User: An arginine set between two prolines stands out in a loop of my target, the head-tail adaptor protein from Brevundimonas. How does my 77-residue minibinder meet that site?

Target sequence: MDPGEFNKLIDLVRPTGTGRDAAGAPVQTSQLVARVWAKVAFPGGKEFLANSGTDTSRRGVFRIYPRPVDLSMKIMFDGSDWDIQDVRPFDDVVELHAVTQQVPGPQ

Starting binder: SKEARLKRAIFAFIAKKSEEEIKKIPRKKAAEELRKLAKENGLSEKELRRVAKKQRELFKKGNNAAVHLFDAVLDDN

Computed backbone of the complex, before any changes:
């Protein structure tokens, strides 16, 4: 655990439509809602390879200081888009339960 | 606890509004709303100020546009 607990920088974004990447492929365009620090945890401790050669779902729990978040938003973290599945407000923290698909890497 | 209920009530109030709406809430109306919520949840002015001081710090760290609502109560002296 890093000092200060909330040491991972994330972007909360809201999709606004479709655009093109540098290769001309369709991509989601998004508006930045807020950039905040988060405490990130991965339930289960490690990823399980479900299939060779396909994306693997990864679950994350992002704890942030209190602010509004809704399910129309996504988390940009660690080079990936995370779909928010549940927003759990507590007294002094909001937990964001989210998933992403990991791109299969080189062996 | 009554502090937990107040925190949730404040969060519900701000969650109904856009960031632009929150930024435009006049200081006097922000103080009135927070005091109304405190009274509805059984908190004294002292207890409200204690909650507001803690929440102001947390809202700043969360990049929350509603932080000025707490300033309205805490700077009202």
């Amino acid at each position: 655990m890093d000092p200060g607990e909330f040491n991972k920088l994330i972007d909360l974004v809201r999709p606004t439509g479709t655009g093109r990447d540098a290769a001309g492929a369709p991509v989601q365009t998004s508006q930045l809602v807020a950039r905040v620090w988060a405490k990130v945890a991965f339930p289960g401790g490690k990823e399980f390879l479900a299939n060779s050669g396909t994306d693997t779902s990864r679950r994350g729990v992002f704890r942030i200081y209190p602010r509004p978040v809704d399910l129309s938003m996504k988390i940009m973290f660690d080079g990936s888009d995370w779909d928010i599945q549940d927003v759990r407000p507590f007294d002094d923290v909001v937990e964001l339960h989210a998933v992403t698909q990991q791109v299969p890497g080189p062996q | 606890s009554k502090e937990a209920r107040l925190k949730r009530a404040i969060f519900a109030f701000i969650a109904k509004k856009s960031e632009e709406e929150i930024k435009k809430i006049p200081r006097k109306k922000a103080a009135e709303e927070l005091r109304k919520l405190a009274k509805e949840n059984g908190l004294s002015e002292k207890e409200l100020r204690r909650v507001a001081k803690k929440q102001r710090e947390l809202f700043k760290k969360g990049n929350n546009a509603a932080v000025h609502l707490f300033d309205a109560v805490l700077d009202d002296n």

Expert: All structures and binding effects here are computed predictions, not experimental findings. That arginine is the target's R67, in a loop spanning Y65, P66, R67 and P68. Binder E19 forms a salt bridge with it, while binder F11, I14, L58, F59, K61, N63 and N64 gather around the loop. A second target loop carries the acidic D91 and D92, which pair with binder R8 and K7, respectively.

User: Is the K61N candidate better, worse or the same as the starting design for binding the target?

Expert: Worse, by prediction. Binder K61, in helix 4, lies against target Y65, and with asparagine there is no reliable bound pose. The shorter side chain may lack the reach to cover the ring.

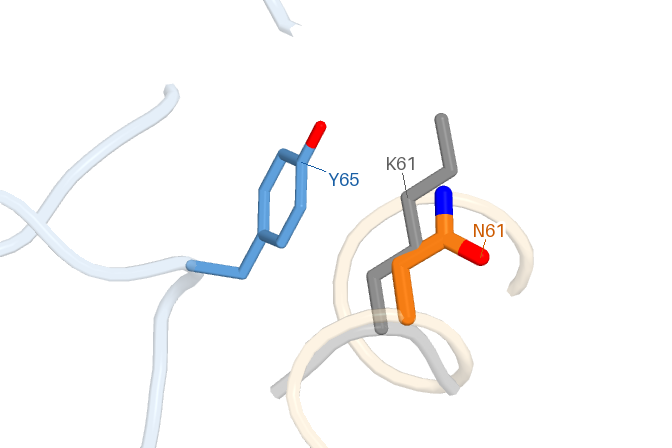
K61N beside target Y65, with the old side chain gray, the new one orange and target residues blue. The close-ups each come from a single predicted structure, whose polar contacts are dashed; the text follows the consensus of the predictions, so the two can differ.

User: Sort L58V into one of three bins: stronger binder, weaker binder or no change.

Expert: Weaker binder, as modelled. Binder L58, in helix 4, bridges both target loops by touching Y65, P66 and D92. The valine candidate cannot be placed with confidence. Valine is shorter and less suited to a helix, so it probably fills that space poorly.

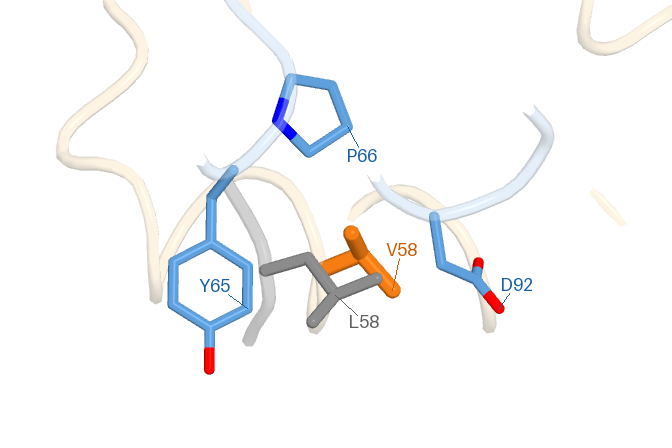
L58V with target Y65, P66 and D92.

User: Is the interaction with the target likely to be reinforced by E19K?

Expert: No, it is predicted to be undermined. Binder E19, in helix 2, pairs with target R67, and no dependable complex emerges with lysine. Reversing the charge presumably turns attraction into repulsion.

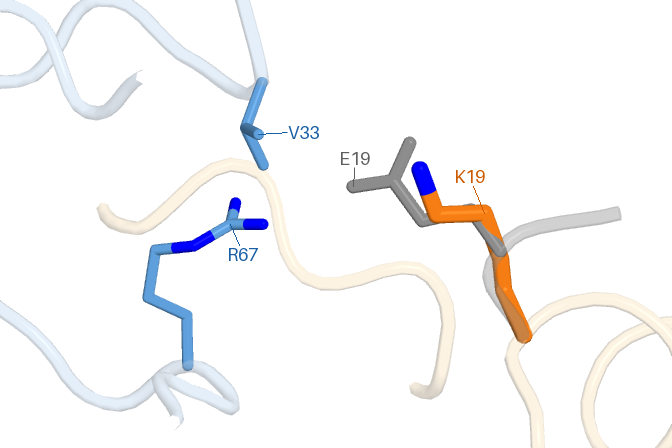
E19K with target V33 and R67.

User: Would the L58K candidate outcompete the best design so far?

Expert: No, it is expected to lose to the starting design. Its placement on the target is uncertain. Lysine has length to spare, but putting a charge where leucine meets target Y65 and P66 may cost more than nearby target D92 can repay.

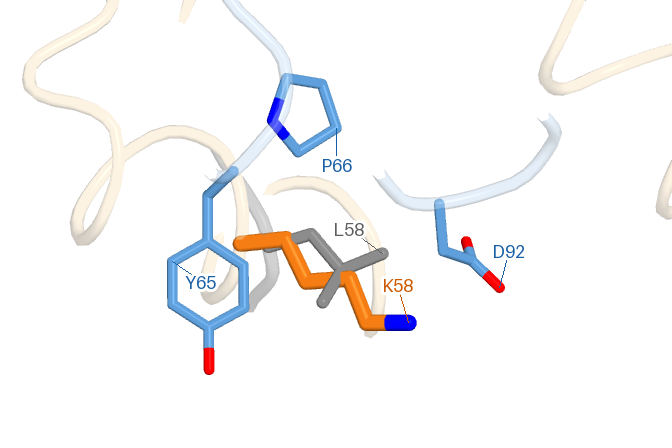
L58K with target Y65, P66 and D92.

User: Is the F59Y candidate worth synthesizing if my goal is tighter binding?

Expert: Yes, likely worth it, as predicted binding improves. At this helix 4 position, phenylalanine and tyrosine both rest on target P66, a common pairing of aromatic ring and proline. The added hydroxyl has no evident partner, so the contacts do not explain the gain. F59Y is carried forward.

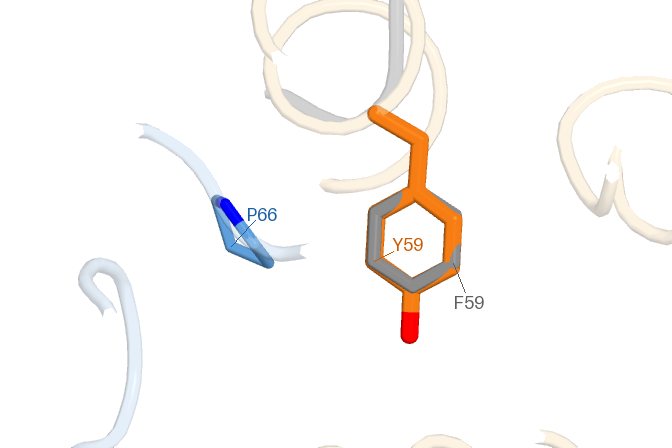
F59Y beside target P66.

User: Were the binder to carry L58Y, how would it fare relative to the best design so far?

Expert: Likely worse, according to the prediction. Tyrosine keeps leucine's contacts with target Y65, P66 and D92 and also reaches target M1, but touching more need not mean fitting better. Taken with valine and lysine, this suggests a space suited to leucine's size and nonpolar character.

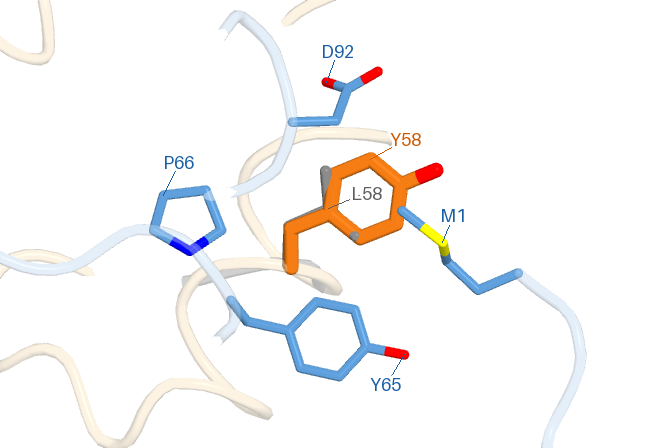
L58Y with target M1, Y65, P66 and D92.

User: Is R8W better, worse or the same as the best design so far?

Expert: Worse, as computed. Binder R8, in helix 1, gives up its salt bridge to target D91. The binder adopts a different pose, with tryptophan against target M1, P3, F6, D92 and V93. That packing apparently does not make up for the original arrangement.

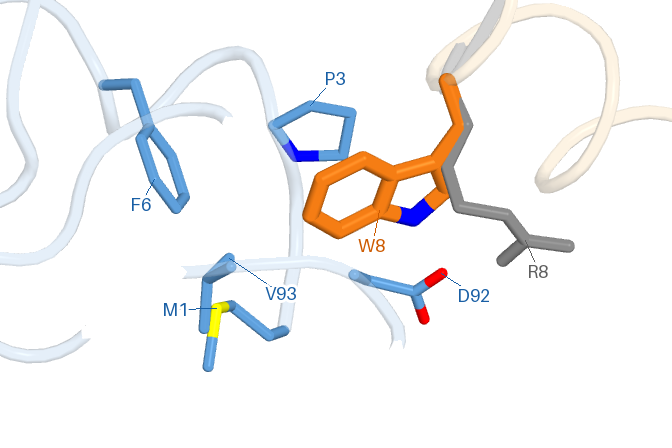
R8W with target M1, P3, F6, D92 and V93, the old binder laid onto the new pose.

User: Which bin does N64P belong in: stronger, weaker or no change?

Expert: Far weaker, by prediction. Binder N64, in a loop, hydrogen-bonds to the backbone of target P66 and leans on target R67. With proline, no convincing pose is found. Proline cannot donate a hydrogen bond and restricts the backbone, either of which could matter.

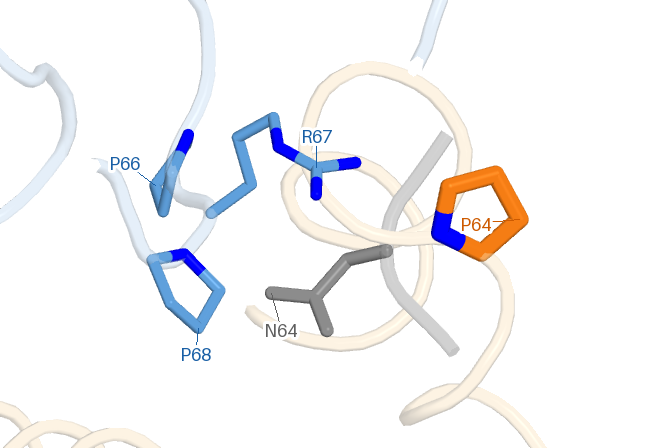
N64P with target P66, R67 and P68, the variant laid onto the earlier design's pose.

User: Is F11Y likely to reinforce the interaction?

Expert: No, predicted binding stays about as it is. Binder F11, in helix 1, sits among target P66, R67, P89 and V94. Tyrosine gains a hydrogen bond to the backbone of target R67 but loses the contact with target P66, and these changes may cancel. The binder keeps F11.

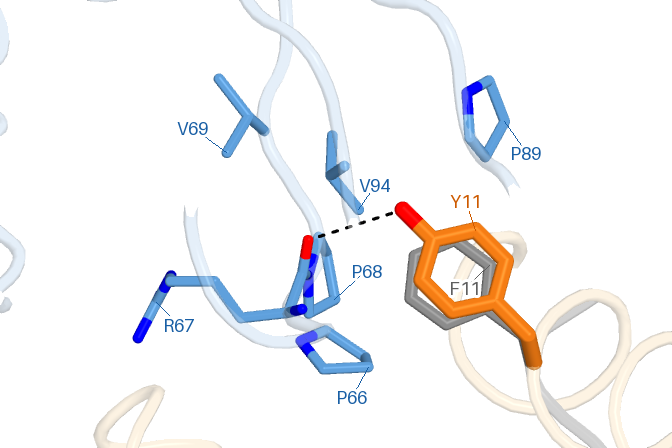
F11Y with target P66, R67, P68, V69, P89 and V94.

User: Would the A4S candidate outcompete the best design so far?

Expert: Yes, the prediction is that it would. Binder A4, in helix 1, only grazes target D91, whereas serine hydrogen-bonds to it. The hydroxyl seems to give that acidic residue another partner while adding little bulk. A4S is kept alongside F59Y.

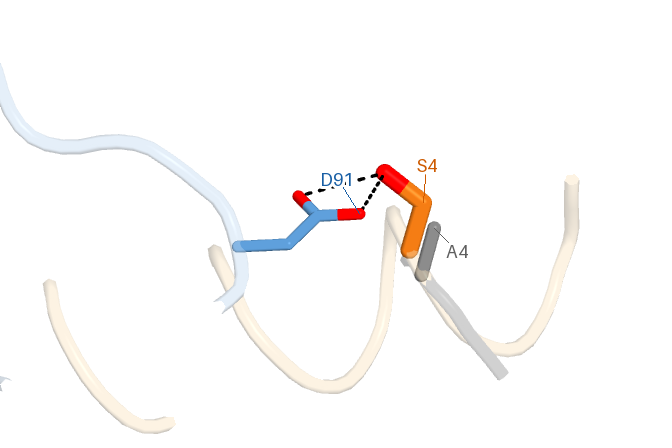
A4S beside target D91.

User: Is K61Y worth making for tighter binding?

Expert: No, it is predicted to bind far worse. Lysine's contact with target Y65 gives way to a complex with no trustworthy pose. Since asparagine also loses here, the position may favor a long, flexible, positive side chain, even with an aromatic neighbor.

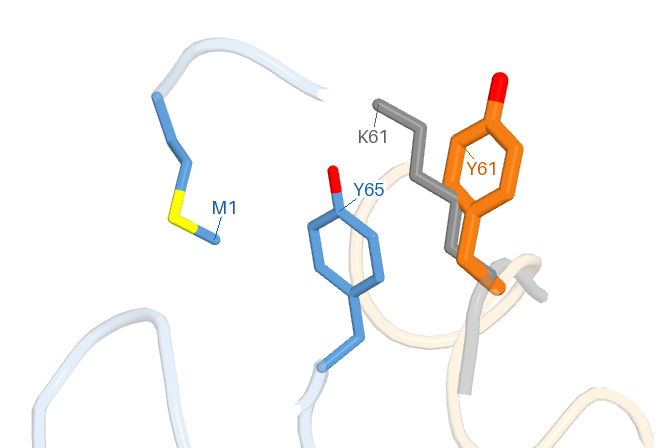
K61Y with target M1 and Y65.

User: How would a binder carrying K7Y fare against the best design so far?

Expert: Far worse, as modelled. Binder K7, in helix 1, lies along target D91 and forms a salt bridge with target D92. The tyrosine candidate has no well-defined placement, plausibly because a neutral ring cannot replace that charge pairing.

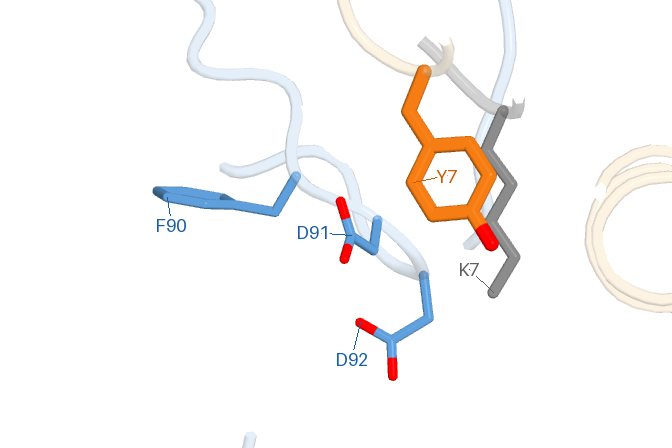
K7Y with target F90, D91 and D92.

User: Is the replacement Y59R better, worse or the same for binding?

Expert: Far worse, in the prediction. Binder Y59 covers target P66, and with arginine the bound arrangement is unresolved. Both phenylalanine and tyrosine do better, suggesting that the proline needs an aromatic partner.

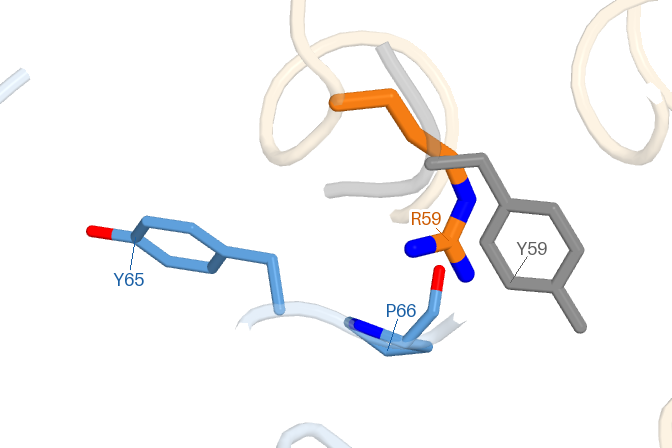
Y59R with target Y65 and P66, the variant laid onto the earlier design's pose.

User: Does R8L sort as a stronger binder, a weaker binder or no change?

Expert: A much weaker binder, as computed. Leucine touches target F90, but the salt bridge to target D91 is gone. As with tryptophan, hydrophobic contact looks like a poor exchange for a positive charge beside this acidic loop.

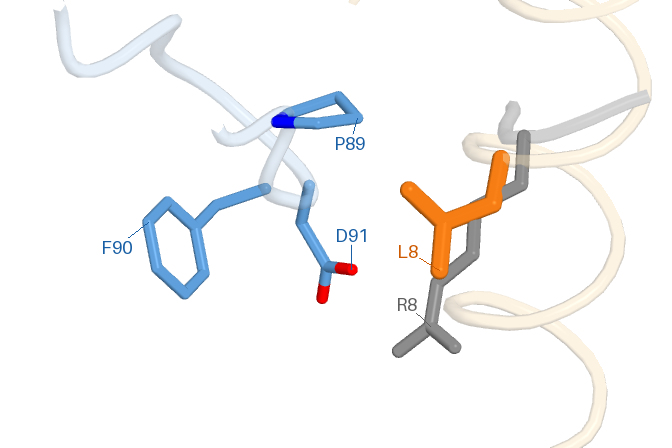
R8L with target P89, F90 and D91.

User: Is the interaction likely to be reinforced by G62A?

Expert: No, it is expected to weaken. Binder G62, in helix 4, makes a backbone hydrogen bond to target R67. Alanine retains it and adds contact with target Y65 and R67. No lost contact explains the result, though the methyl group may crowd a close approach.

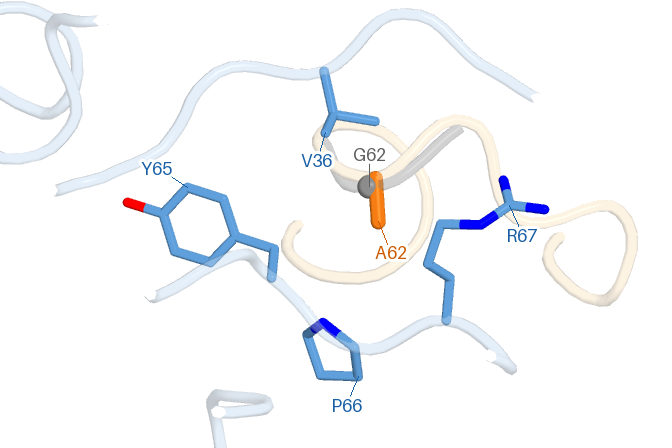
G62A with target V36, Y65, P66 and R67.

User: Would R8P outcompete the best design so far?

Expert: No, it is predicted to lose by a wide margin. Proline merely brushes target D91, where arginine forms a salt bridge, and binder Q55 also loses its hydrogen bond to that residue's backbone. Besides removing the charge, proline may distort helix 1 and shift neighboring contacts.

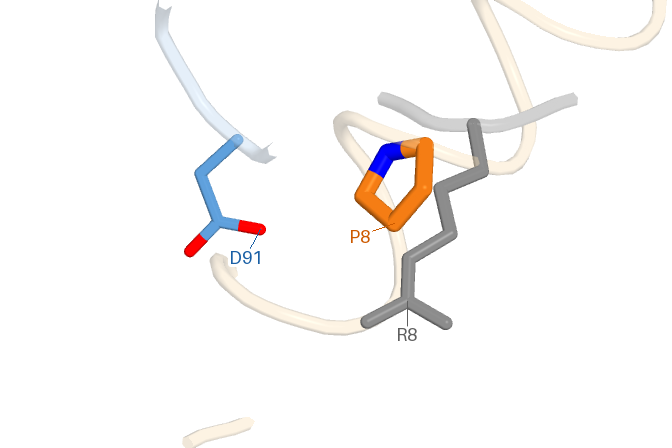
R8P beside target D91.

User: Is the N63R candidate worth synthesizing for tighter binding?

Expert: Yes, likely worth it, since modelled binding improves. Binder N63, in a loop, hydrogen-bonds to the backbone of target R35. Arginine trades that bond for packing against target V36, in a strand, while keeping the backbone hydrogen bond to target R67. Its long aliphatic stem may suit the valine's nonpolar surface. This replacement is kept.

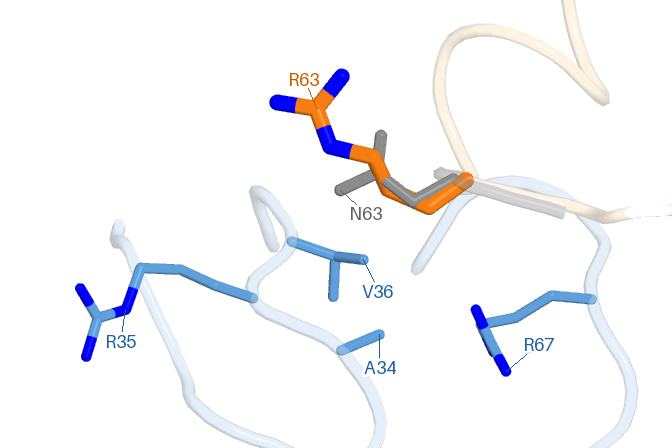
N63R with target A34, R35, V36 and R67.

User: Which design is best overall?

Expert: The one carrying A4S+F59Y+N63R, which is predicted to bind far better than the start and has a confidently modelled interface.

Final binder: SKESRLKRAIFAFIAKKSEEEIKKIPRKKAAEELRKLAKENGLSEKELRRVAKKQRELYKKGRNAAVHLFDAVLDDN

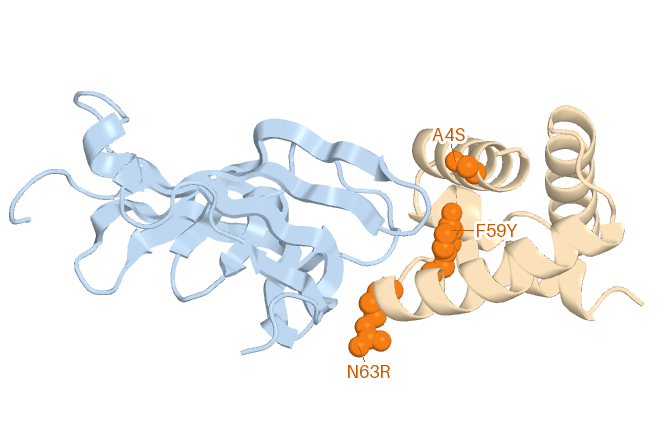
The whole final complex, with the target pale blue, the binder pale orange and the side chains that differ from the start as orange spheres.

User: What does this target want from a binder?

Expert: At the target's acidic D91 and D92, the predictions favor positive charges and hydrogen-bond donors: binder K7 and R8 for salt bridges, and a small hydroxyl at S4. Binder K54 and Q55 also engage that loop, though no replacement tests them.

Around the target loop from Y65 to P68, they favor closely fitted packing. On the binder, that means leucine at 58, an aromatic ring at 59, preferably tyrosine, either phenylalanine or tyrosine at 11, lysine at 61 and glycine at 62. They also favor an acidic binder E19 facing target R67, binder N64 bonding to the target's backbone, and a long binder R63 reaching target V36.

The predictions argue against removing or reversing the paired charges, putting proline at binder position 8 or 64, and adding bulk at binder position 58 or 62, even when it brings extra contact.